The starting design was a 63-residue minibinder of three helices, set against a eukaryotic Pirin N-terminal domain-containing protein. Structures and outcomes alike were computed, so every statement about binding here is a prediction and not a measurement.

Target sequence: MFKPRQIAQKFVAREQSEGAGARVYRSIGSAQLRSLDPFLVLDEASVGLPGGFPAHPHRGFETVSYMLPTSKGHFQHEDFLGNKGTLQPGDLQWMTAGRGIMHSEMPKTREPAHGLQLWVNLPKHRKMIEPRYQDVPRESVPHAFNDDKSVEALVFAGEVFGQRGPIETEAPVTSPARVSRSFDAQRARVRD

Starting binder sequence: MSEKEELWKRFEKFMEGLELLPDEVEKLFREYFAKYFDMDSEQRLENIKKFFDDFEKLLKELQ

In silico complex, binder last:
């Protein structure tokens, strides 16, 4: 049985500049909430060409990118190992950067691509593992409900409301369900 | 040591440099990688090697 998590701290994320001409609303990783172990950054971005997130590196953590189902645009990604693809509305990508990844995340068109990205720290002994991706198309994302169906959760990893997510995380077991819950809580966002 | 492993070791040094000198190293990185994904395979490899050469020179000049 899942109970709605009490909010330990609530604040309004503020818009800030990132990438090339991109603006994000950052909650985790902001001055108000610098980190929330194992989470390093949680961003909401809406960006179309010519903006985006050109070539940039990551090491020692994982990124979880979720395209909001209401997004008008798509994100394209490509990395220095030759992996590439498109995230459509409702898609999720779990990228383990491990020993290192250099990649870009660019809107496909001028239409704003709207998504969330969460950074999940890796434990010390896993920071240098080989990079990998776990892509979950929209139709494969489980939906779960609490007992009276008043709360709907998307379940990417771990177990929420008795439903298991498809993602196999490199972080300890207690982290996977928190990822799903962090994204669901962020979608109930408060903005100025 | 293989060429691939040597490039990985240089990449690891770059990531360490980014932690120590984020503004300087990020600026150099952007100069080399802004159009990286528009390059073909040979251009990409040459670009990476030139970047690492200049990165290592940058570290020497700042010591």
């Amino acid at each position: 049985m899942f109970k709605p998590r009490q909010i330990a701290q609530k604040f309004v994320a503020r818009e800030q500049s990132e990438g090339a001409g991109a603006r994000v609303y950052r909650s985790i990783g902001s001055a108000q909430l610098r980190s929330l172990d194992p989470f390093l950054v949680l961003d909401e971005a809406s960006v179309g060409l010519p903006g985006g997130f050109p070539a940039h590196p990551h090491r020692g953590f994982e990124t979880v990118s979720y395209m909001l189902p209401t997004s008008k645009g798509h994100f394209q990604h490509e990395d220095f190992l030759g992996n590439k693809g498109t995230l459509q509305p409702g898609d999720l990508q779990w990228m383990t950067a491990g020993r290192g990844i250099m990649h870009s995340e660019m809107p496909k068109t001028r239409e704003p691509a709207h998504g969330l990205q969460l950074w999940v720290n890796l434990p010390k002994h896993r920071k240098m593992i080989e990079p990998r991706y776990q892509d979950v198309p929209r139709e494969s994302v489980p939906h779960a409900f609490n007992d009276d169906k008043s709360v709907e959760a998307l379940v990417f990893a771990g177990e929420v409301f008795g439903q298991r997510g498809p993602i196999e995380t490199e972080a300890p077991v207690t982290s996977p369900a928190r990822v799903s819950r962090s994204f669901d809580a962020q979608r109930a966002r408060v903005r100025d | 040591m293989s060429e691939k492993e040597e490039l990985w070791k240089r990449f690891e040094k770059f990531m360490e440099g980014l932690e120590l000198l984020p503004d300087e190293v990020e600026k150099l990185f952007r100069e080399y990688f802004a159009k990286y994904f528009d390059m073909d395979s040979e251009q990409r490899l040459e670009n990476i090697k030139k970047f690492f050469d200049d990165f290592e020179k940058l570290l020497k000049e700042l010591q």

The binder's first helix laid W8, F11, F14 and M15 across a surface that included target P57, F80 and G100 to M102, while its E12 and E19 formed salt bridges with target R99 and R59. The second helix brought F29, F33, Y36 and F37 against target M102, and the third paired R44 with target E78. Each new design was compared with the best so far, called the template.

The model predicted that W8Y and Y36W together greatly strengthened the interface. In the first helix, Y8 kept the tryptophan's contacts with target F80 and R99, gave up G100, and reached L81, P131 and E130, hydrogen bonding to the last. In the second, W36 traded target M102 for P54, A55, S104 and M106. A hydroxyl suits a carboxylate partner and a larger ring can cover more surface, so either mutation may have helped. This design became the template.

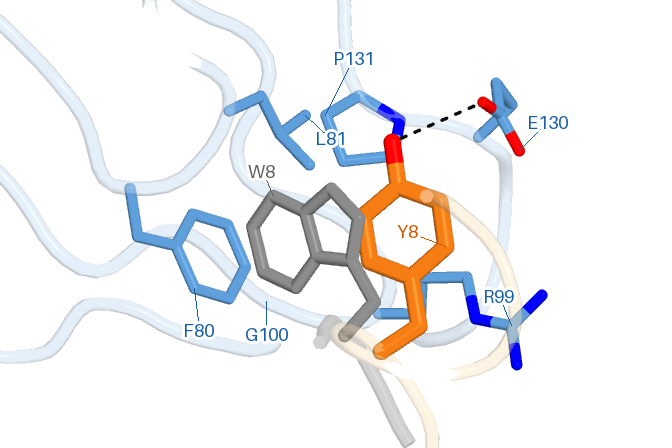
W8Y near target F80, L81, R99 and E130, with the old binder laid onto the new pose, the old side chain gray, the new one orange and target residues blue. The close-ups each come from a single predicted structure, whose polar contacts are dashed; some don't hold up in repeat predictions, and the text doesn't count them.

With L7M and F29H added, the complex was expected to be more stable. M7 lay against target F80 and L81, as the leucine had. H29, in the second helix, left target M102 but stayed on target F11 and formed hydrogen bonds with R14 and the backbone of A55. A ring with polar nitrogens plausibly suited this partly polar site, although its effect was not separated from that of M7. Both mutations were carried forward.

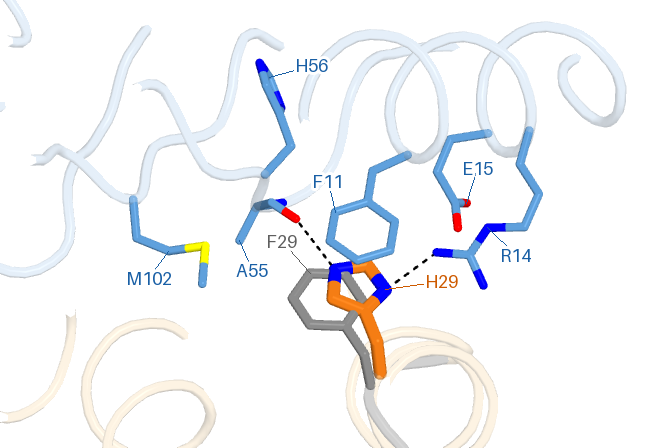
F29H beside target F11, R14, A55 and M102.

For K4L with I48F, predicted binding deteriorated sharply, and the model could not place the binder reliably. In the template, K4 had touched target L81 and paired with E130, a salt bridge that leucine cannot make. I48, in the third helix, had fitted against target A55, F80 and M102, where a phenyl ring may have been too bulky. The template was kept.

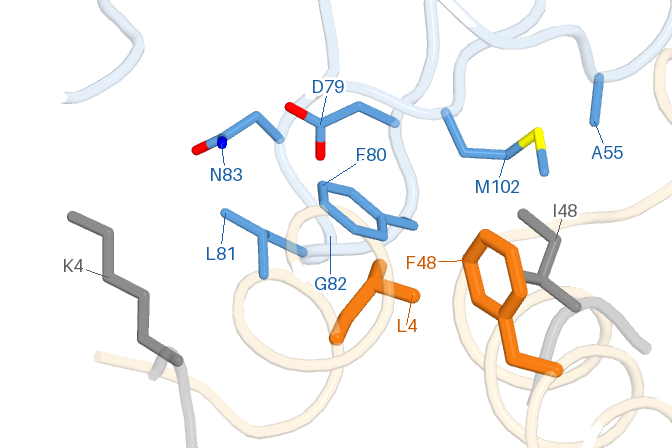
I48F and K4L, laid onto the earlier pose, near target A55, F80, L81 and M102.

The binder carrying W36S and Q43E was predicted to bind about as avidly as the template. S36 still touched target P54 and M106 but lost A55 and S104, and neither residue at binder position 43 made lasting contact. A large ring at position 36 therefore seemed dispensable, though a new hydrogen bond from binder S41 to target Q76 may have compensated. Neither mutation was retained.

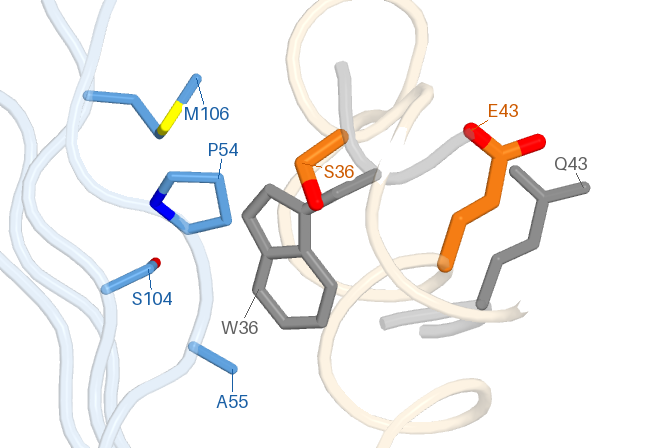
The W36S and Q43E design near target P54, A55, S104 and M106.

According to the model, F11R with E19A severely weakened the interface, leaving no dependable pose. Binder F11 had sat among target P57, R59, F80, G100, I101 and M102, whereas E19 had only grazed target M1 and F2. The likelier cause was thus the arginine, which would bring a charge into a largely nonpolar site next to target R59. The pair was discarded.

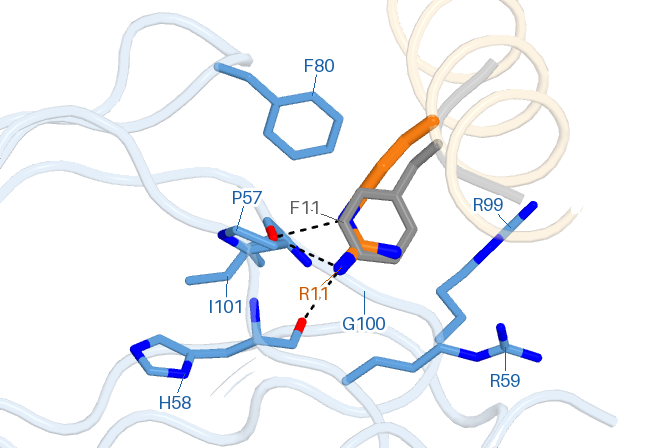
F11R among target P57, R59, F80 and I101.

Once the binder acquired M15F and E26Q, the computed complex was far less stable, and its arrangement became uncertain. M15 had rested on target P4, I7, P57 and R59, a site that a rigid ring might fit less readily than a flexible chain. E26, in the second helix, had formed a salt bridge with target K10 that neutral glutamine could not preserve. Either could explain the loss, and the template stood.

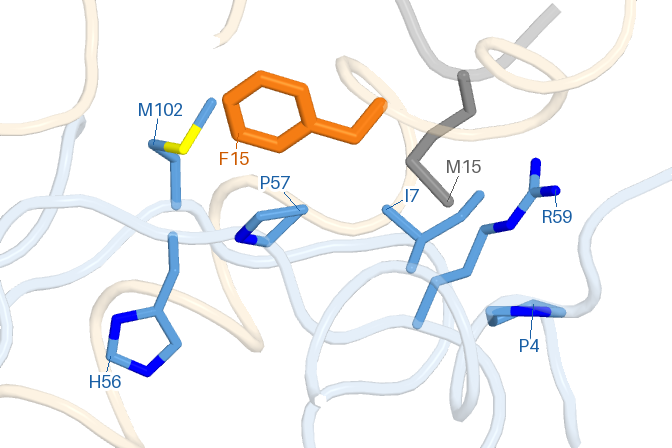
M15F, laid onto the earlier pose, near target P4, I7, P57 and R59.

With F37L and F55L, predicted binding improved. L37, in the second helix, kept target M106 and exchanged G51 for P50, while binder F33 gained contact with target M102. Position 55, in the third helix, had no consistent target contact before or after. The smaller side chains may have let the helices settle better, but the contacts gave no clear explanation. This design became the new template.

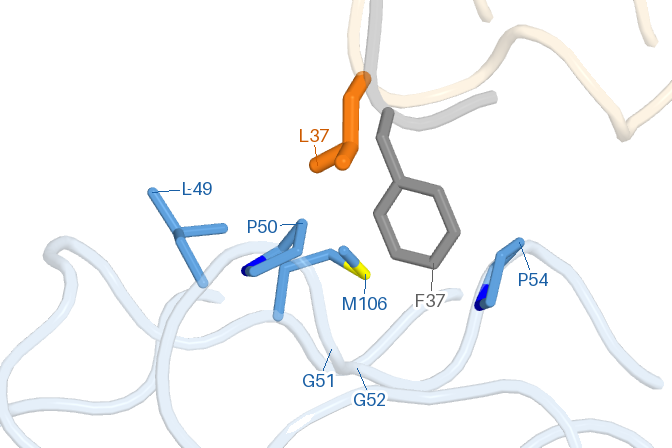
F37L near target P50, G51 and M106.

The binder with Y8W and F11Y was expected to bind far less avidly than the template. W8 covered the same target residues as the tyrosine but hydrogen bonded to the backbone of G100 instead of to E130, and binder K4 also lost its salt bridge to E130. Y11 kept the phenylalanine's neighbours and added a hydrogen bond to the backbone of target H58. The new bonds apparently did not repay the loss of those to E130, or the cost of accommodating a hydroxyl at position 11. Both mutations were dropped.

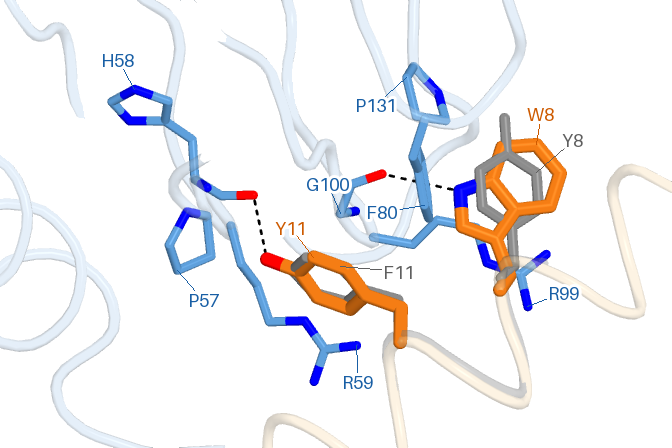
F11Y and Y8W near target H58, F80, G100 and P131.

The model indicated that H29Y with R30E weakened the interface. Y29 kept target F11 and the bond to the A55 backbone, and it reached M102, but the histidine's hydrogen bond to target R14 was gone. Binder R30 had lain against that same arginine despite their like charges, yet E30 formed no salt bridge and made no steady contact at all. Losing both links to target R14 may have been the cost, and the template was unchanged.

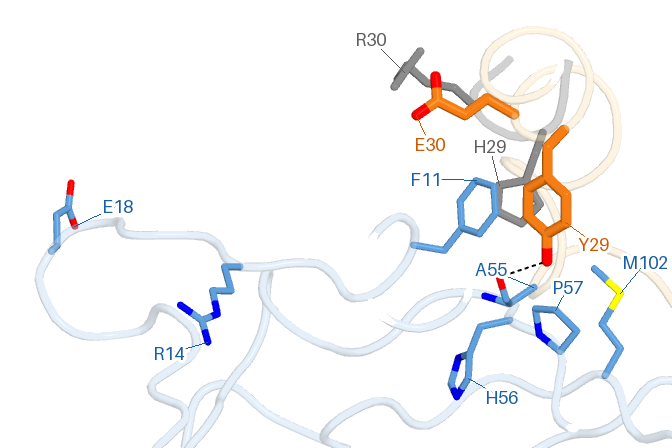
H29Y and R30E near target F11, R14, A55 and M102.

Given E12S and I48L, the complex was predicted to be less stable. Binder E12 had by then been paired with target R59, and serine replaced that salt bridge with a hydrogen bond. L48 kept target F80 but swapped A55 for M102. The pose shifted, and although binder E16 took up a salt bridge with target R59, binder K4, M7 and Y8 all left target L81. That displacement may account for the decline, and the design was set aside.

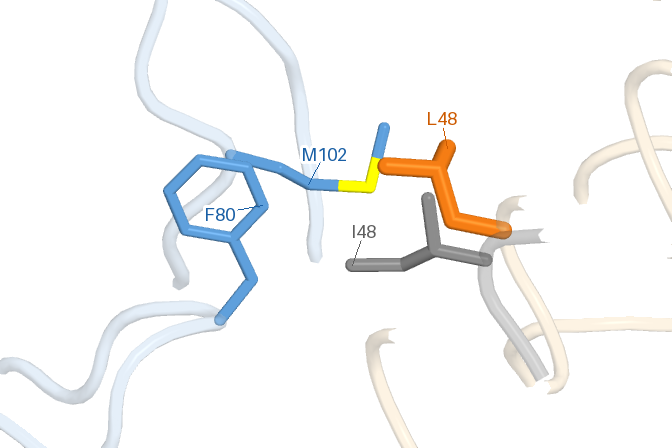
I48L beside target F80 and M102, with the old binder laid onto the new pose.

For M15D with S41Q, computed binding fell steeply. D15 gained a salt bridge with target R59 but lost the methionine's contact with P57. In the third helix, Q41 gave up the serine's hydrogen bond to target E78 for one to the backbone of G82. Binder F11 also left target P57, and M7 and Y8 left L81, suggesting that a new charge pair was a poor exchange for nonpolar packing. Neither mutation was kept.

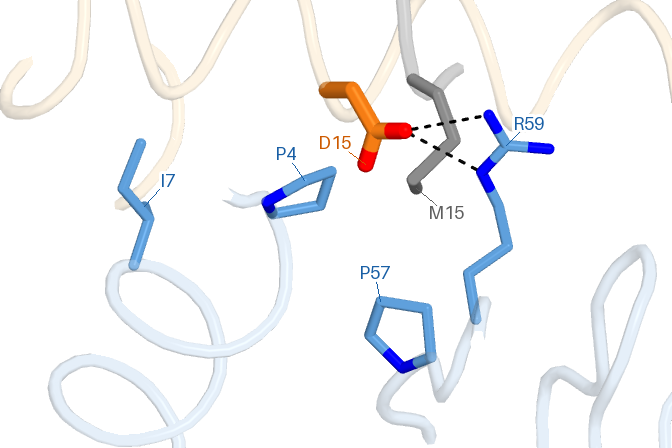
M15D near target P4, I7, P57 and R59.

A binder bearing M7E and R44K was predicted to bind much less avidly than the template, and no trustworthy pose emerged. Glutamate put a charge where M7 had covered the hydrophobic target residues F80 and L81. Lysine kept the charge of R44 but perhaps not the geometry of its salt bridge with target E78. The first change looked the harsher, though the two were not separated, and the template remained.

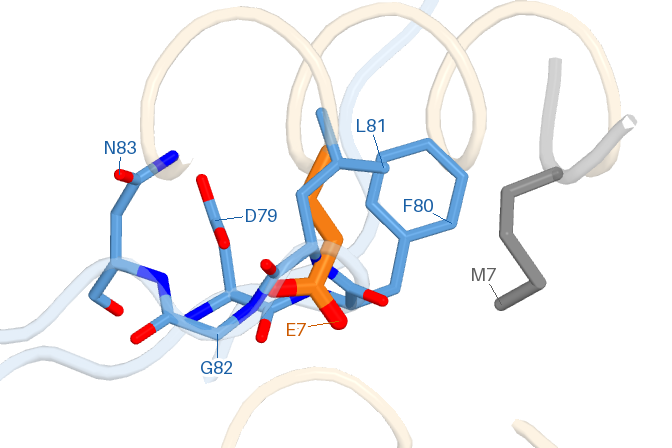
M7E, laid onto the earlier pose, near target D79, F80 and L81.

In the model, F11I with F14I greatly weakened the interface, and the binder found no well-defined position. Its two phenylalanines, a helical turn apart, had shared target P57 and M102, with F14 also touching target F11. Isoleucine is hydrophobic too, so the loss suggested that the size and flat shape of one or both rings mattered. These mutations were not adopted.

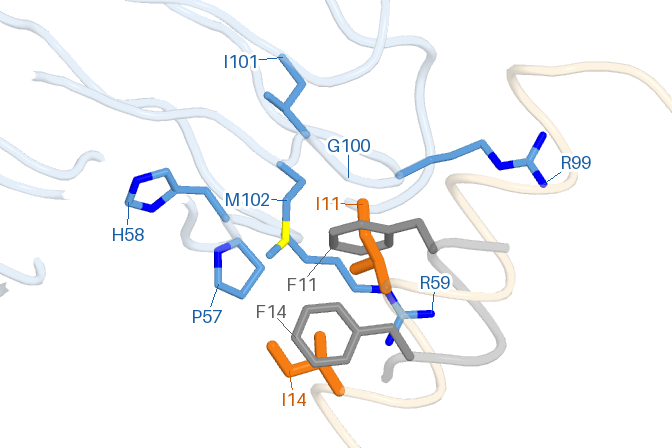
F11I and F14I near target P57, R59, I101 and M102.

After Y8E and S41M, the complex was expected to be far less stable, and its pose could not be assigned with confidence. Glutamate removed the ring that had lain against target F80, L81, R99 and P131, and would set a negative charge near target E130. Methionine could not reproduce the hydrogen bond from binder S41 to target E78. The template was retained.

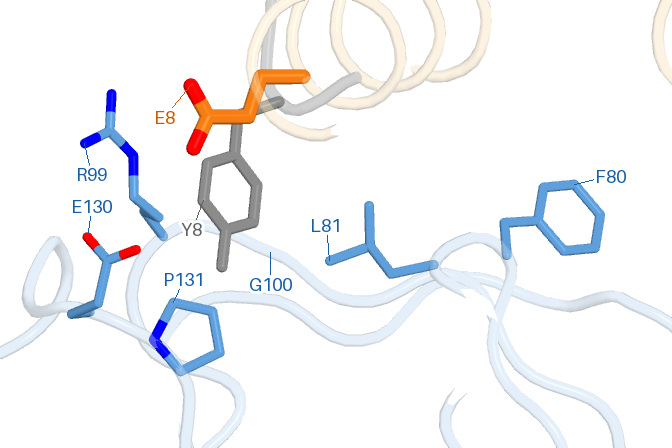
Y8E among target F80, L81, R99, E130 and P131.

With F11Q and H29Y, predicted binding worsened greatly, and the docking was unresolved. Glutamine offered a polar amide in place of the ring that had met target P57, F80 and I101. Y29 had already appeared without the histidine's bond to target R14, in a design with a milder loss, so Q11 probably added damage of its own. This pair was also left behind.

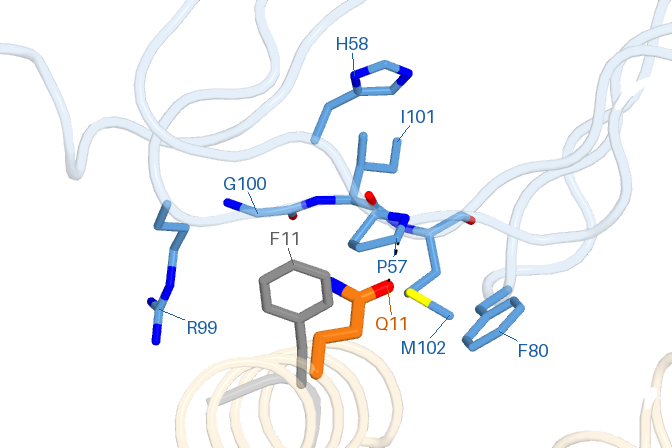
F11Q near target P57, F80, I101 and M102.

The binder with L18Q and H29Y was predicted to bind far less avidly than the template. L18, in the first helix, had packed against target I7 and F11, whereas Q18 made no persistent contact. Y29 held only its bond to the target A55 backbone, losing target F11 and R14. The pose moved and the first helix came away from target L81, perhaps because this side of the interface had lost its hydrophobic anchoring. The template stayed in place.

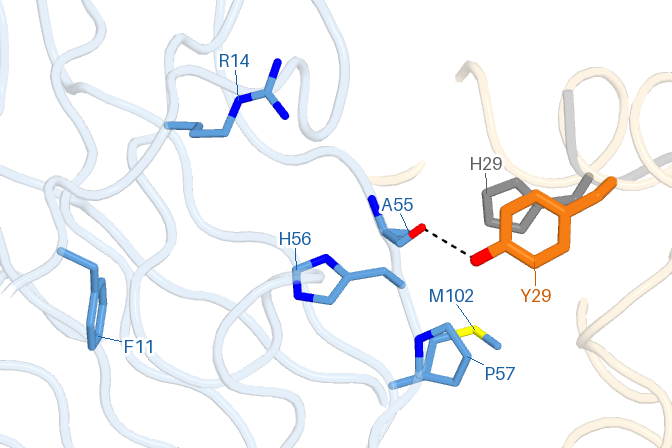
H29Y near target F11, R14, A55 and M102.

The model predicted that F11Y with E26R weakened the interface substantially, and it gave no reliable pose. Tyrosine again added a hydroxyl to the largely nonpolar site around target P57, F80 and I101. Arginine replaced the glutamate that had paired with target K10, presumably turning attraction into repulsion. Both mutations had featured positions altered in earlier losses, so neither could be singled out, and neither was kept.

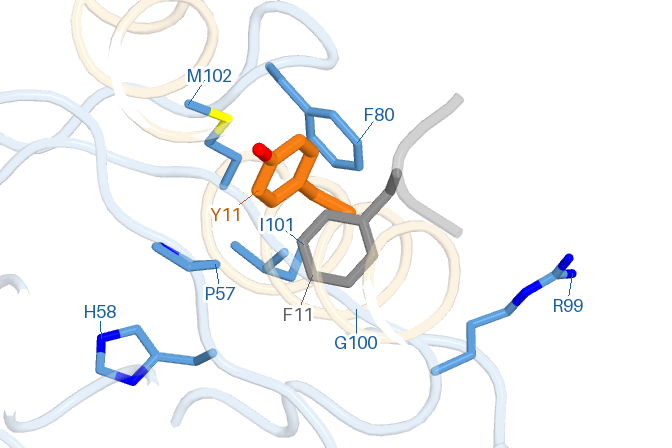
F11Y, laid onto the earlier pose, near target P57, H58, F80 and I101.

The best design overall was therefore the one completed by F37L and F55L, which also carried L7M, W8Y, F29H and Y36W. Its interface was modelled with confidence, and it was predicted to bind far better than the starting design.

Final binder sequence: MSEKEEMYKRFEKFMEGLELLPDEVEKLHREYFAKWLDMDSEQRLENIKKFFDDLEKLLKELQ

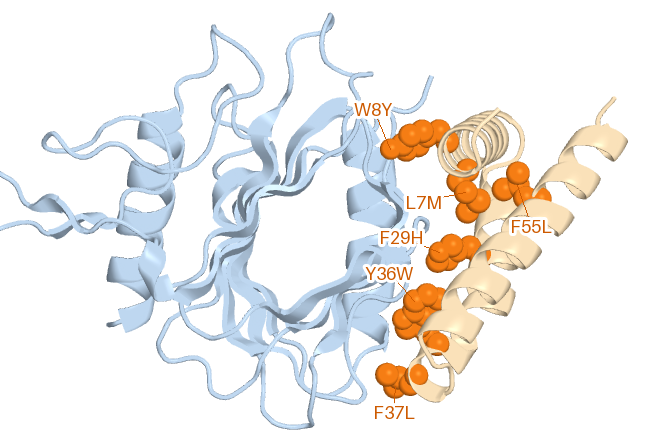
The final complex, with the target pale blue, the binder pale orange and the side chains that differ from the start shown as orange spheres.

Because mutations always came in pairs, the preferences of single positions remain inferences. The predictions favored a hydrophobic first helix over target P57, F80, L81 and M102, centred on phenylalanine at binder position 11 and supported by M7, F14, M15 and L18. They favored polar rings at the margins, with binder Y8 bonding to target E130 and H29 to target R14 and the A55 backbone. Moderate aliphatic side chains suited binder positions 37 and 48, while position 36 tolerated serine as well as tryptophan. Around these, the favored design paired binder K4 with target E130, E12 with R59, E26 with K10, and both S41 and R44 with E78.

The predictions disfavored every design that replaced binder F11, even with tyrosine or isoleucine, and every one with tyrosine at position 29. They also argued against charged or polar residues at binder positions 7, 15 and 18, glutamate at 8, phenylalanine at 15 or 48, and any trade of established nonpolar packing for an extra hydrogen bond or salt bridge.